# Side-chain substitutions in a minibinder against a helix-turn-helix regulator

A phenylalanine on one helix of the target meets all three helices of the starting minibinder. The target is a helix-turn-helix transcriptional regulator from the Bacteroidota/Chlorobiota group, possibly a single domain of it. All structures and changes in binding described here come from computation, not experiment.

Target sequence: MATDTIYPTGPIENFIHQVTALQQFRKKHERRFEELTEREKEILSLIADGMNNPSIADDLDISRATVQNHRARVRDKLNINSQTGYIKYALAYDLIEF

Starting binder: SEEKEMIVMKLALYAEAMEVLFNLDDEDDDDDDDDDDDDDDDDGEDIRARTRAIKFAYAGMKQLMEEYPDYIDEIIEEVLREQS

In silico complex, binder last:
């Protein structure tokens, strides 16, 4: 009937797919995420905010070399190497700071 | 209802923003270990701006889902029925 086409379905289908994909991503990657230490979760949150290594080091009051080591461990544990991947983890596991 | 239509329009705006922003960069970062604090690279600002936009759109979607759960459920069911 007419109700089948009332809304612009494309963007709403995209909404549903985005939410569903994040929920599935969370469920699929929960074991990898739980392997992160609390410090590594902090690093992930800051990476997802787009912070560079010097900024992260200042924020956490640690050396840049230590930040690099934490980033490497996060990448190895989560098996990702992209900003989009870091953002997906941060969204899926509620690491978002506003 | 008018409230439901408002919610649909906001969801559409937020979801479109997220899709566009995520799809702009499916490629890996070429430079993941670069420590260039002397380099105020314009790529860094673009990444931060995009990240803020994604987070803002996601927060907006979450708020709508929390504030209007019955309407969101109705909207999702209607769209899923259309897909089946």
């Amino acid at each position: 009937m007419a109700t089948d086409t009332i809304y612009p379905t494309g963007p709403i289908e995209n909404f549903i797919h985005q939410v569903t994909a994040l929920q599935q991503f969370r469920k699929k990657h929960e074991r990898r995420f739980e392997e992160l230490t609390e410090r590594e979760k902090e690093i992930l949150s800051l990476i997802a905010d787009g912070m560079n290594n010097p900024s992260i080091a200042d924020d956490l009051d640690i050396s840049r070399a230590t930040v690099q080591n934490h980033r490497a461990r996060v990448r190895d544990k989560l098996n990702i190497n992209s900003q989009t991947g870091y953002i997906k983890y941060a969204l899926a596991y509620d690491l978002i700071e506003f | 209802s008018e409230e439901k239509e408002m919610i649909v329009m906001k969801l559409a705006l937020y979801a479109e923003a997220m899709e566009v922003l995520f799809n702009l960069d499916d490629e890996d970062d070429d430079d993941d270990d670069d420590d260039d604090d002397d380099d105020d690279d314009d790529d860094g600002e673009d990444i931060r701006a995009r990240t803020r936009a994604i987070k803002f759109a996601y927060a907006g979607m979450k708020q709508l889902m929390e504030e209007y759960p019955d309407y969101i459920d109705e909207i999702i069911e209607e769209v899923l029925r259309e897909q089946s």

Substituted residues always belong to the binder and their contact partners to the target. Other binder residues are marked as such.

## The helical faces around target Phe15 and Asp49

Trial 1 makes Ala15→Ser/Gly44→Tyr/Ala59→Leu in the starting design. Ala15 lies against Asn14 and Phe15, with a backbone hydrogen bond to Asn14; Gly44 has no regular partner, and Ala59 touches Phe98. The variant is predicted to bind better, and all three substitutions are kept. Ser15 hydrogen-bonds to the Pro11 backbone, and its own backbone now bonds to Gln18. Tyr44 rests against Met51 and Asn52 and hydrogen-bonds to Ser55, while Leu59 reaches Ile96 as well as Phe98. Added surface coverage and polar pairing probably help, though no substitution can be credited alone.

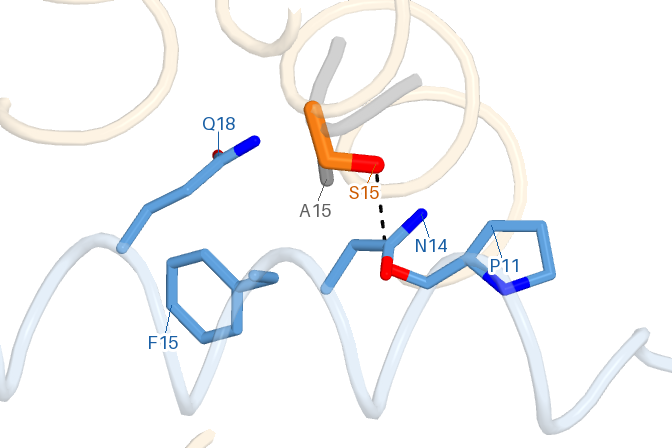
Ala15→Ser beside target Pro11, Asn14, Phe15 and Gln18, with the old side chain gray, the new one orange and target residues blue. These views use one predicted model apiece and draw its polar contacts as dashes; the discussion ignores those that don't recur across predictions.

Trial 2 tests Asp35→Phe/Lys55→Ala/Met61→Trp. Asp35, in the binder's long acidic loop, has no lasting contact. Lys55 forms a salt bridge with Asp49, bonds to the Glu97 backbone and touches Ile96 and Phe98, and Met61 meets Phe15. The variant ranks level with the best design so far and is set aside. Ala55 keeps only the nonpolar contacts, Trp61 adds Val19, and Phe35 finds no partner. Either the lysine's polar bonds matter little or the larger ring at 61 compensates.

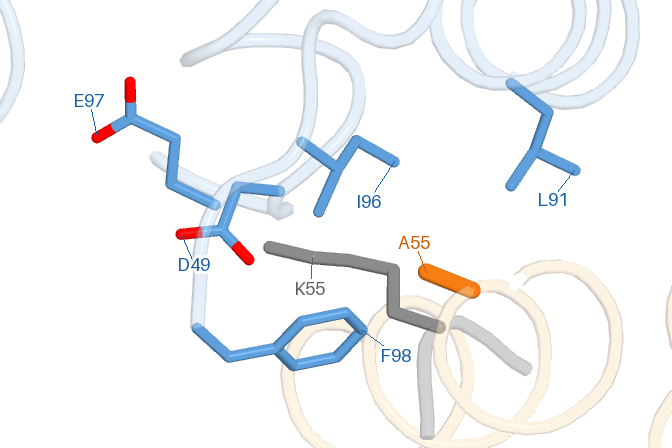
Lys55→Ala with target Asp49, Leu91, Ile96, Glu97 and Phe98.

In trial 3, Ser15→Met/Asp34→Val/Thr51→Leu replaces the serine beside Pro11, Asn14, Phe15 and Gln18, an unengaged loop aspartate, and a threonine touching Asp49. The predicted loss is large, and the variant is dropped. It cannot be placed reliably on the target, so its contacts are unknown. Longer side chains at 15 and 51 may crowd places where the helices approach the target closely.

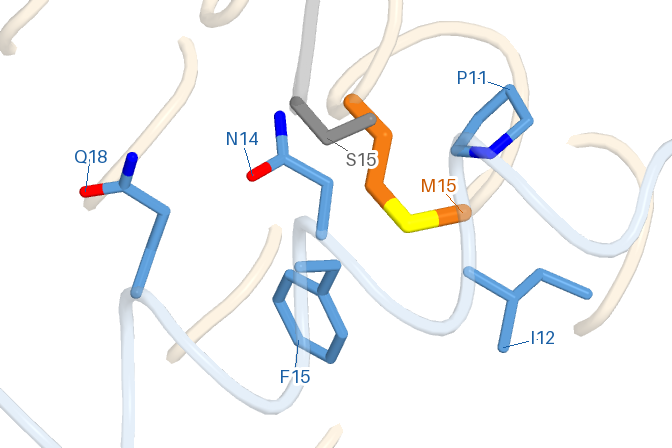
Ser15→Met among target Pro11, Ile12, Asn14, Phe15 and Gln18.

Trial 4 introduces Lys62→Ala/Met65→Asn/Gln83→Lys. Lys62 pairs with Asp94, Met65 covers Phe15 and Val19, and the binder's Gln83 hydrogen-bonds to Glu13. This variant ranks far lower and is discarded, with no dependable model of the complex. A short polar asparagine is a plausible liability on a hydrophobic patch, but the other two substitutions may contribute.

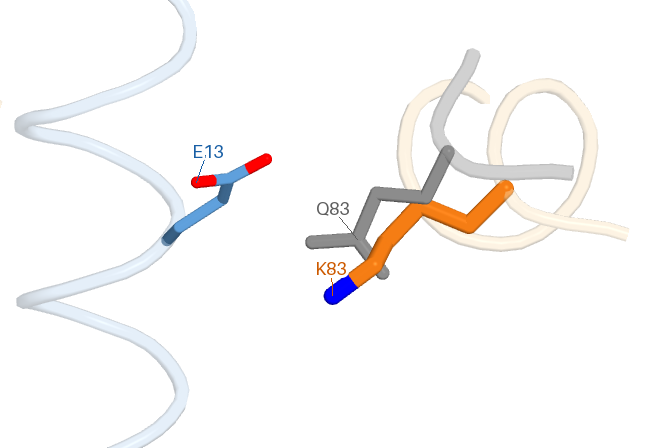
Gln83→Lys near target Glu13, with the variant superimposed on the earlier design's pose.

Trial 5, Leu11→Tyr/Leu21→Met, alters both ends of the first helix's contact face. Leu11 sits against Ile12 and Phe15, and Leu21 against Thr84, Ile87 and Lys88. Predicted binding is much worse, so both leucines stay. The binder's placement becomes uncertain. Tyrosine's bulk and hydroxyl may fit poorly beside Phe15, although an effect of the methionine cannot be excluded.

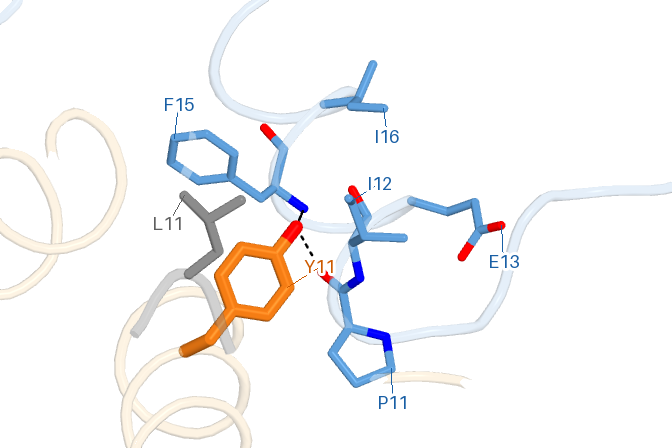
Leu11→Tyr beside target Pro11, Ile12, Glu13, Phe15 and Ile16.

## The acidic loop and the surface around target Gln83

Trial 6 applies Asp34→Gln/Asp35→Tyr to two loop residues without persistent contacts. The ranking hardly moves, and neither is retained. Gln34 grazes Asn81, and Tyr35 lies against Arg71 and Tyr86. Contacts from a presumably flexible loop may not repay the cost of holding it still.

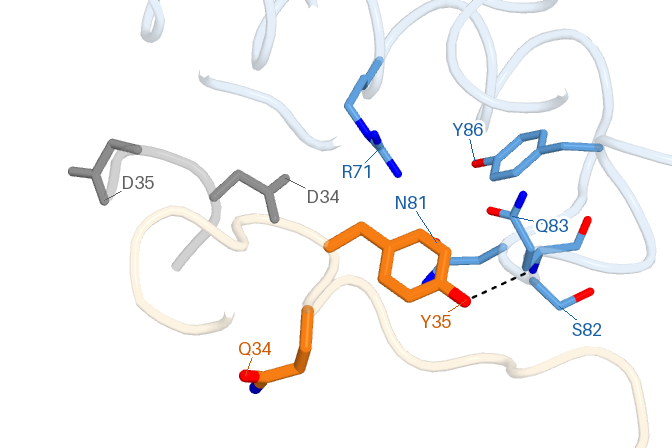
Asp34→Gln/Asp35→Tyr near target Arg71, Asn81, Gln83 and Tyr86, with the old binder superimposed on the new pose.

Trial 7 combines Asp35→Asn/Thr51→Ser, changing the same free loop position and the second-helix threonine against Asp49. The modelled interface improves, and this becomes the best design so far. Asn35 remains unengaged, while Ser51 keeps Asp49 and gains a hydrogen bond to the target's Gln83. The binder's Arg52 also forms a salt bridge with Asp49. Losing a methyl group may let the hydroxyl settle better, consistent with the loss when leucine was tried here, but removing a loop charge could also matter.

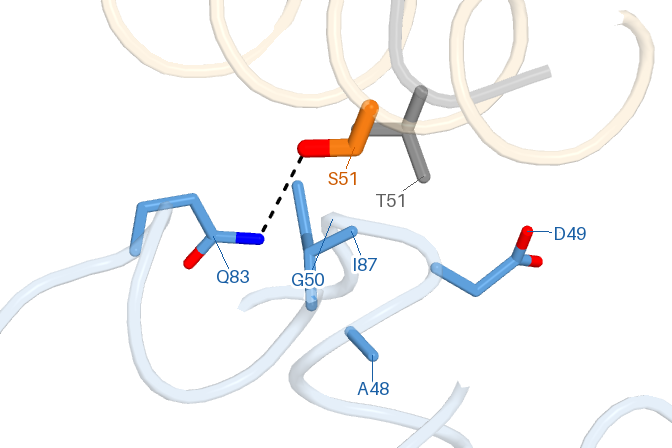
Thr51→Ser with target Ala48, Asp49, Gly50, Gln83 and Ile87.

Trial 8 makes Asp25→Leu alone, at the end of the first helix, where the aspartate holds no stable contact. The result is a predicted gain, and the leucine is carried forward. Leu25 lies against the target's Gln83 and Thr84. The binder's Phe22 picks up Thr84 and Ile87 as its Leu21 releases them. The gain belongs to this substitution, probably because leucine covers surface that a charged carboxylate cannot comfortably bury, and favors a helix more.

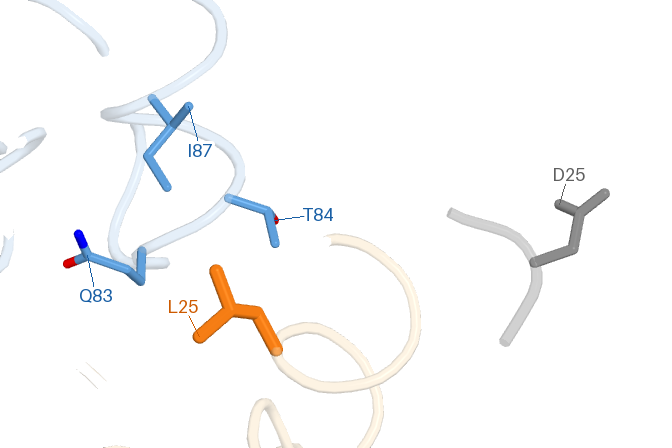
Asp25→Leu beside target Gln83, Thr84 and Ile87, with the old binder superimposed on the new pose.

## The rim of the interface and the second helix

Trial 9 tests Glu5→Gln/Asp32→Tyr/Met61→Gln. Of the old residues, only Met61 has a regular partner, Phe15. Predicted binding is essentially unchanged, and the variant is not adopted. Gln5 stays free, while Tyr32 hydrogen-bonds to Arg71 and touches the target's Asn81, Ser82, Gln83 and Tyr86. Gln61 keeps Phe15 and bonds to Gln18. The contacts do not explain why these additions bring no benefit.

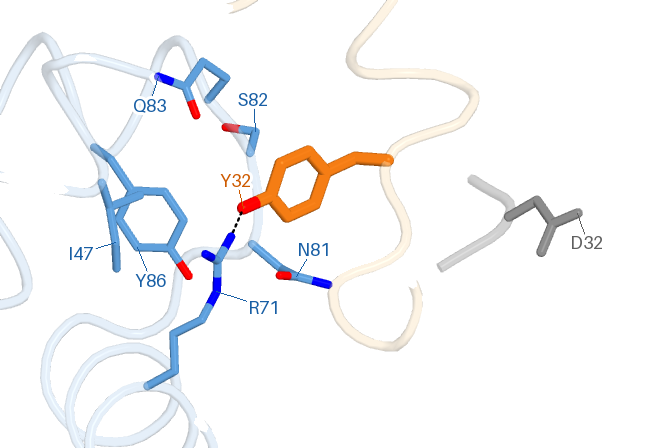
Asp32→Tyr near target Arg71, Asn81, Ser82, Gln83 and Tyr86, with the old binder superimposed on the new pose.

In trial 10, Val8→Ala/Glu16→Val/Asp29→Glu changes residues that touch Tyr7 and Ile12, Pro11, and Ser82, respectively. The variant ranks about equal to the best design so far, which stands. Ala8 keeps Tyr7 but loses Ile12, Val16 still meets Pro11, and Glu29 leaves Ser82. The lost contacts appear to be minor, or are offset as the binder's Ala12 reaches Pro8.

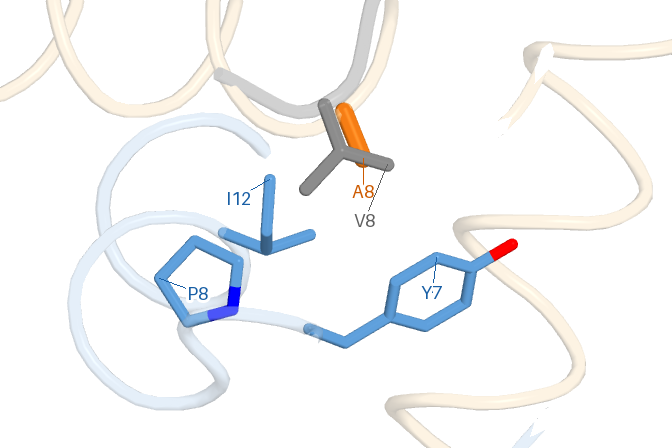
Val8→Ala with target Tyr7, Pro8 and Ile12.

Trial 11 makes Asp29→Tyr/Asp39→Leu/Tyr44→Ser. Asp29 touches Ser82, Asp39 touches Pro54, and Tyr44 engages Met51, Asn52 and Ser55. No clear gain or loss is predicted, and the substitutions are left behind. Tyr29 has no settled partner, and the Leu39 backbone bonds to Asn52. Ser44 touches Asn52 and hydrogen-bonds to the backbones of Gly50 and Asn52, suggesting that a small hydroxyl side chain can stand in for the ring.

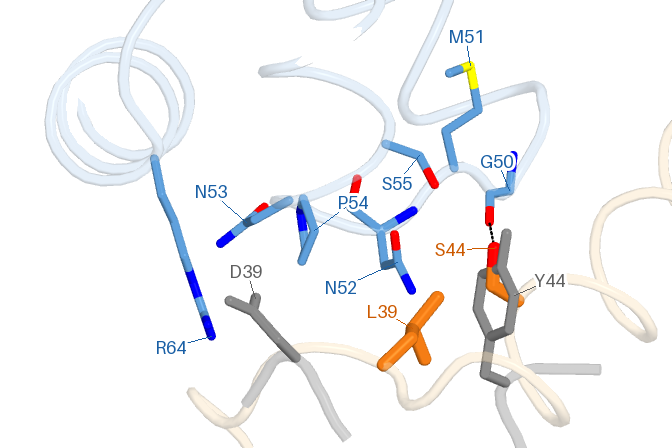
Asp39→Leu/Tyr44→Ser with target Gly50, Met51, Asn52, Pro54 and Ser55.

Trial 12, Tyr58→Phe/Ile72→Val, trims a ring set among Leu22, Leu91 and Ile96 and a third-helix residue touching Phe15. The modelled interface is about as good as before, and the earlier residues remain. Both replacements keep the same partners, so the tyrosine hydroxyl and the extra isoleucine carbon seem dispensable.

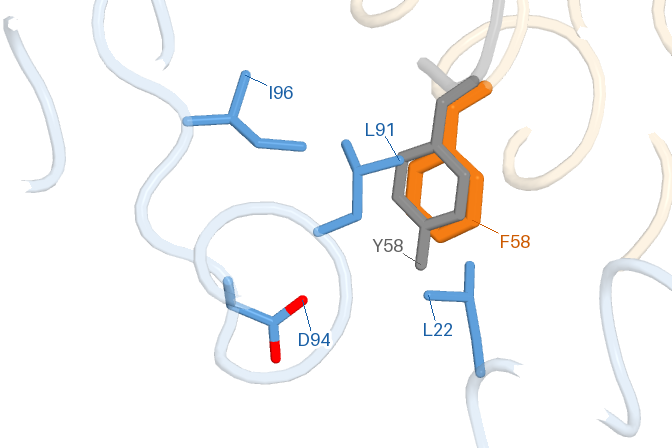
Tyr58→Phe among target Leu22, Leu91, Asp94 and Ile96.

Trial 13 introduces Asp32→Tyr/Asp37→Pro in the loop, where Asp32 is unengaged and Asp37 only brushes Asn53, Gln68 and Arg71. It ranks neither higher nor lower and is not kept. Pro37 rests against Gln68, but Tyr32 now merely skims Arg71, Asn81 and Tyr86. Its different fit from trial 9 suggests a loop with no fixed seat on the target.

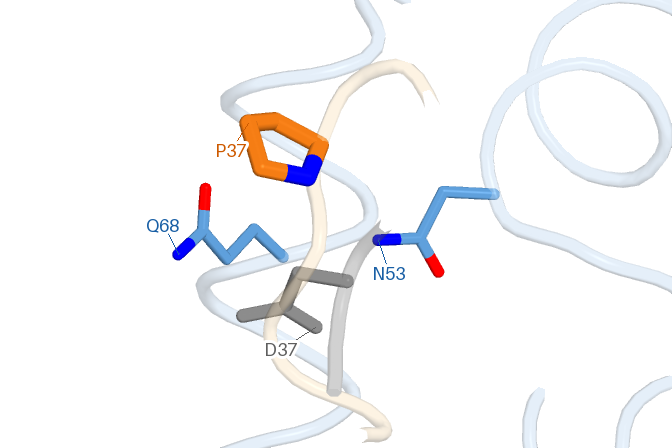
Asp37→Pro near target Asn53 and Gln68, with the old binder superimposed on the new pose.

Trial 14 applies Met61→Gln/Lys62→Tyr/Leu80→Tyr to residues meeting Phe15, Asp94 and Ile16, respectively. Predicted binding stays similar, and the best design so far is unchanged. Gln61 again touches Phe15 and bonds to Gln18, Tyr62 loses the salt bridge, and Tyr80 makes only glancing contact with Ile16. The Asp94 bridge thus looks expendable, which shifts suspicion in trial 4 toward binder positions 65 and 83.

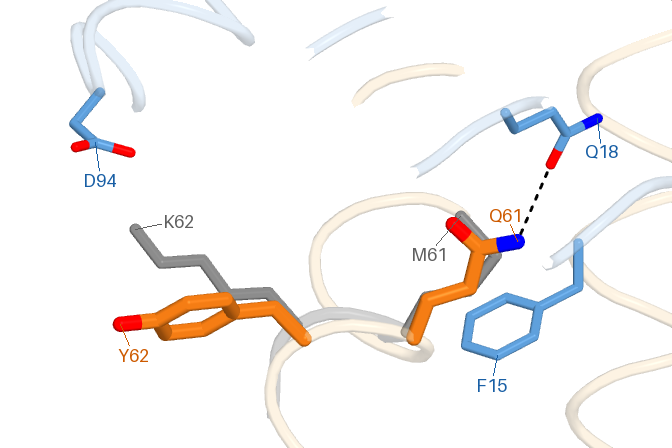
Met61→Gln/Lys62→Tyr with target Phe15, Gln18 and Asp94.

Trial 15 pairs Lys55→Ile/Met61→Gln. Here Lys55 bridges to Asp49 and touches Ile96, while Met61 meets Phe15. The ranking again holds level, and the variant is passed over. Ile55 contacts Ile96 and Phe98, and Gln61 repeats its contacts with Phe15 and Gln18. As with alanine in trial 2, nonpolar contact may suffice at position 55, perhaps because binder arginines lie near Asp49.

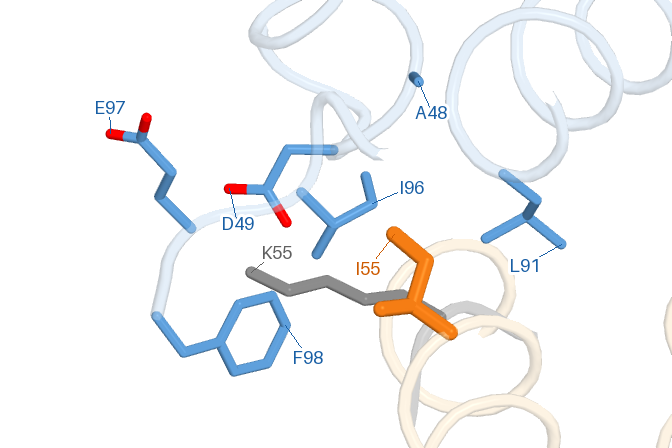
Lys55→Ile with target Ala48, Asp49, Leu91, Ile96, Glu97 and Phe98.

Trial 16 tests Phe22→Arg/Arg48→Ala/Met65→Lys. Phe22 lies against Thr84, Ile87 and Lys88. Arg48 touches Gly50 and holds Asp49 by a salt bridge and a bond to its backbone, and Met65 covers Phe15 and Val19. The modelled interface deteriorates sharply, and the variant is rejected. No trustworthy arrangement of the complex emerges. Placing charges on hydrophobic surfaces, one beside Lys88, is a likely cause, though the lost arginine may add to it.

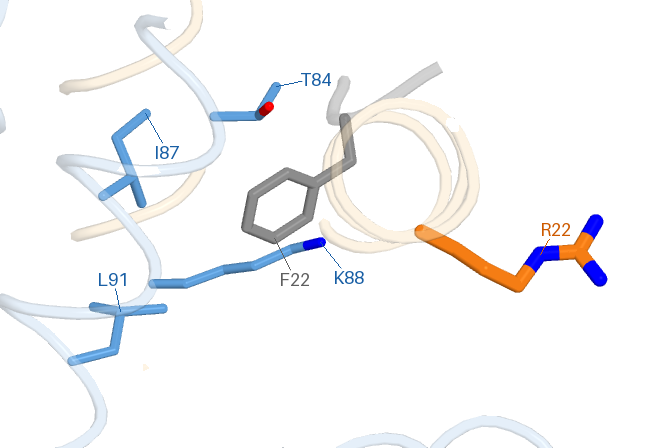
Phe22→Arg near target Thr84, Ile87, Lys88 and Leu91, with the variant superimposed on the earlier design's pose.

## The interface as a whole

The best design overall is that of trial 8, carrying Ala15→Ser/Asp25→Leu/Asp35→Asn/Gly44→Tyr/Thr51→Ser/Ala59→Leu. It ranks far higher than the starting design, and its interface is modelled with confidence.

Final binder: SEEKEMIVMKLALYSEAMEVLFNLLDEDDDDDDDNDDDDDDDDYEDIRARSRAIKFAYLGMKQLMEEYPDYIDEIIEEVLREQS

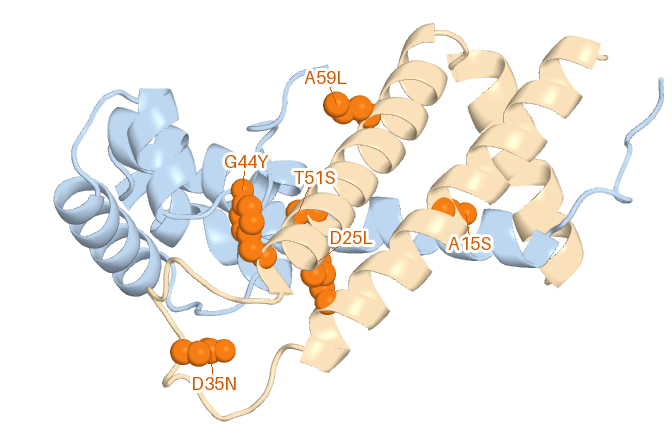
The final complex, with the target pale blue, the binder pale orange and side chains that differ from the start as orange spheres.

The predictions favor nonpolar cover for two regions of the target. Binder Leu11, Met65 and Ile76 surround the patch formed by target Ile12, Phe15, Ile16 and Val19. Binder Phe22, Leu25, Ile54, an aromatic ring at 58 and Leu59 cover the surface running from target Thr84 and Ile87 to Leu91, Ile96 and Phe98. Leu25 is the only substitution whose benefit is shown in isolation.

Small side chains, here serines able to hydrogen-bond, are favored at binder positions 15 and 51, facing target Pro11 and Gln83. Binder arginines complement target Asp49, and tyrosine or serine at 44 suits the region of target Asn52. Binder positions 55, 61 and 62 tolerate varied chemistry, and aromatic residues added to the loop bring no predicted gain.

The changes to avoid, each seen only in combination with others, are longer side chains at binder positions 15 and 51, tyrosine at 11, a positive charge at 22, and a polar or charged residue at 65.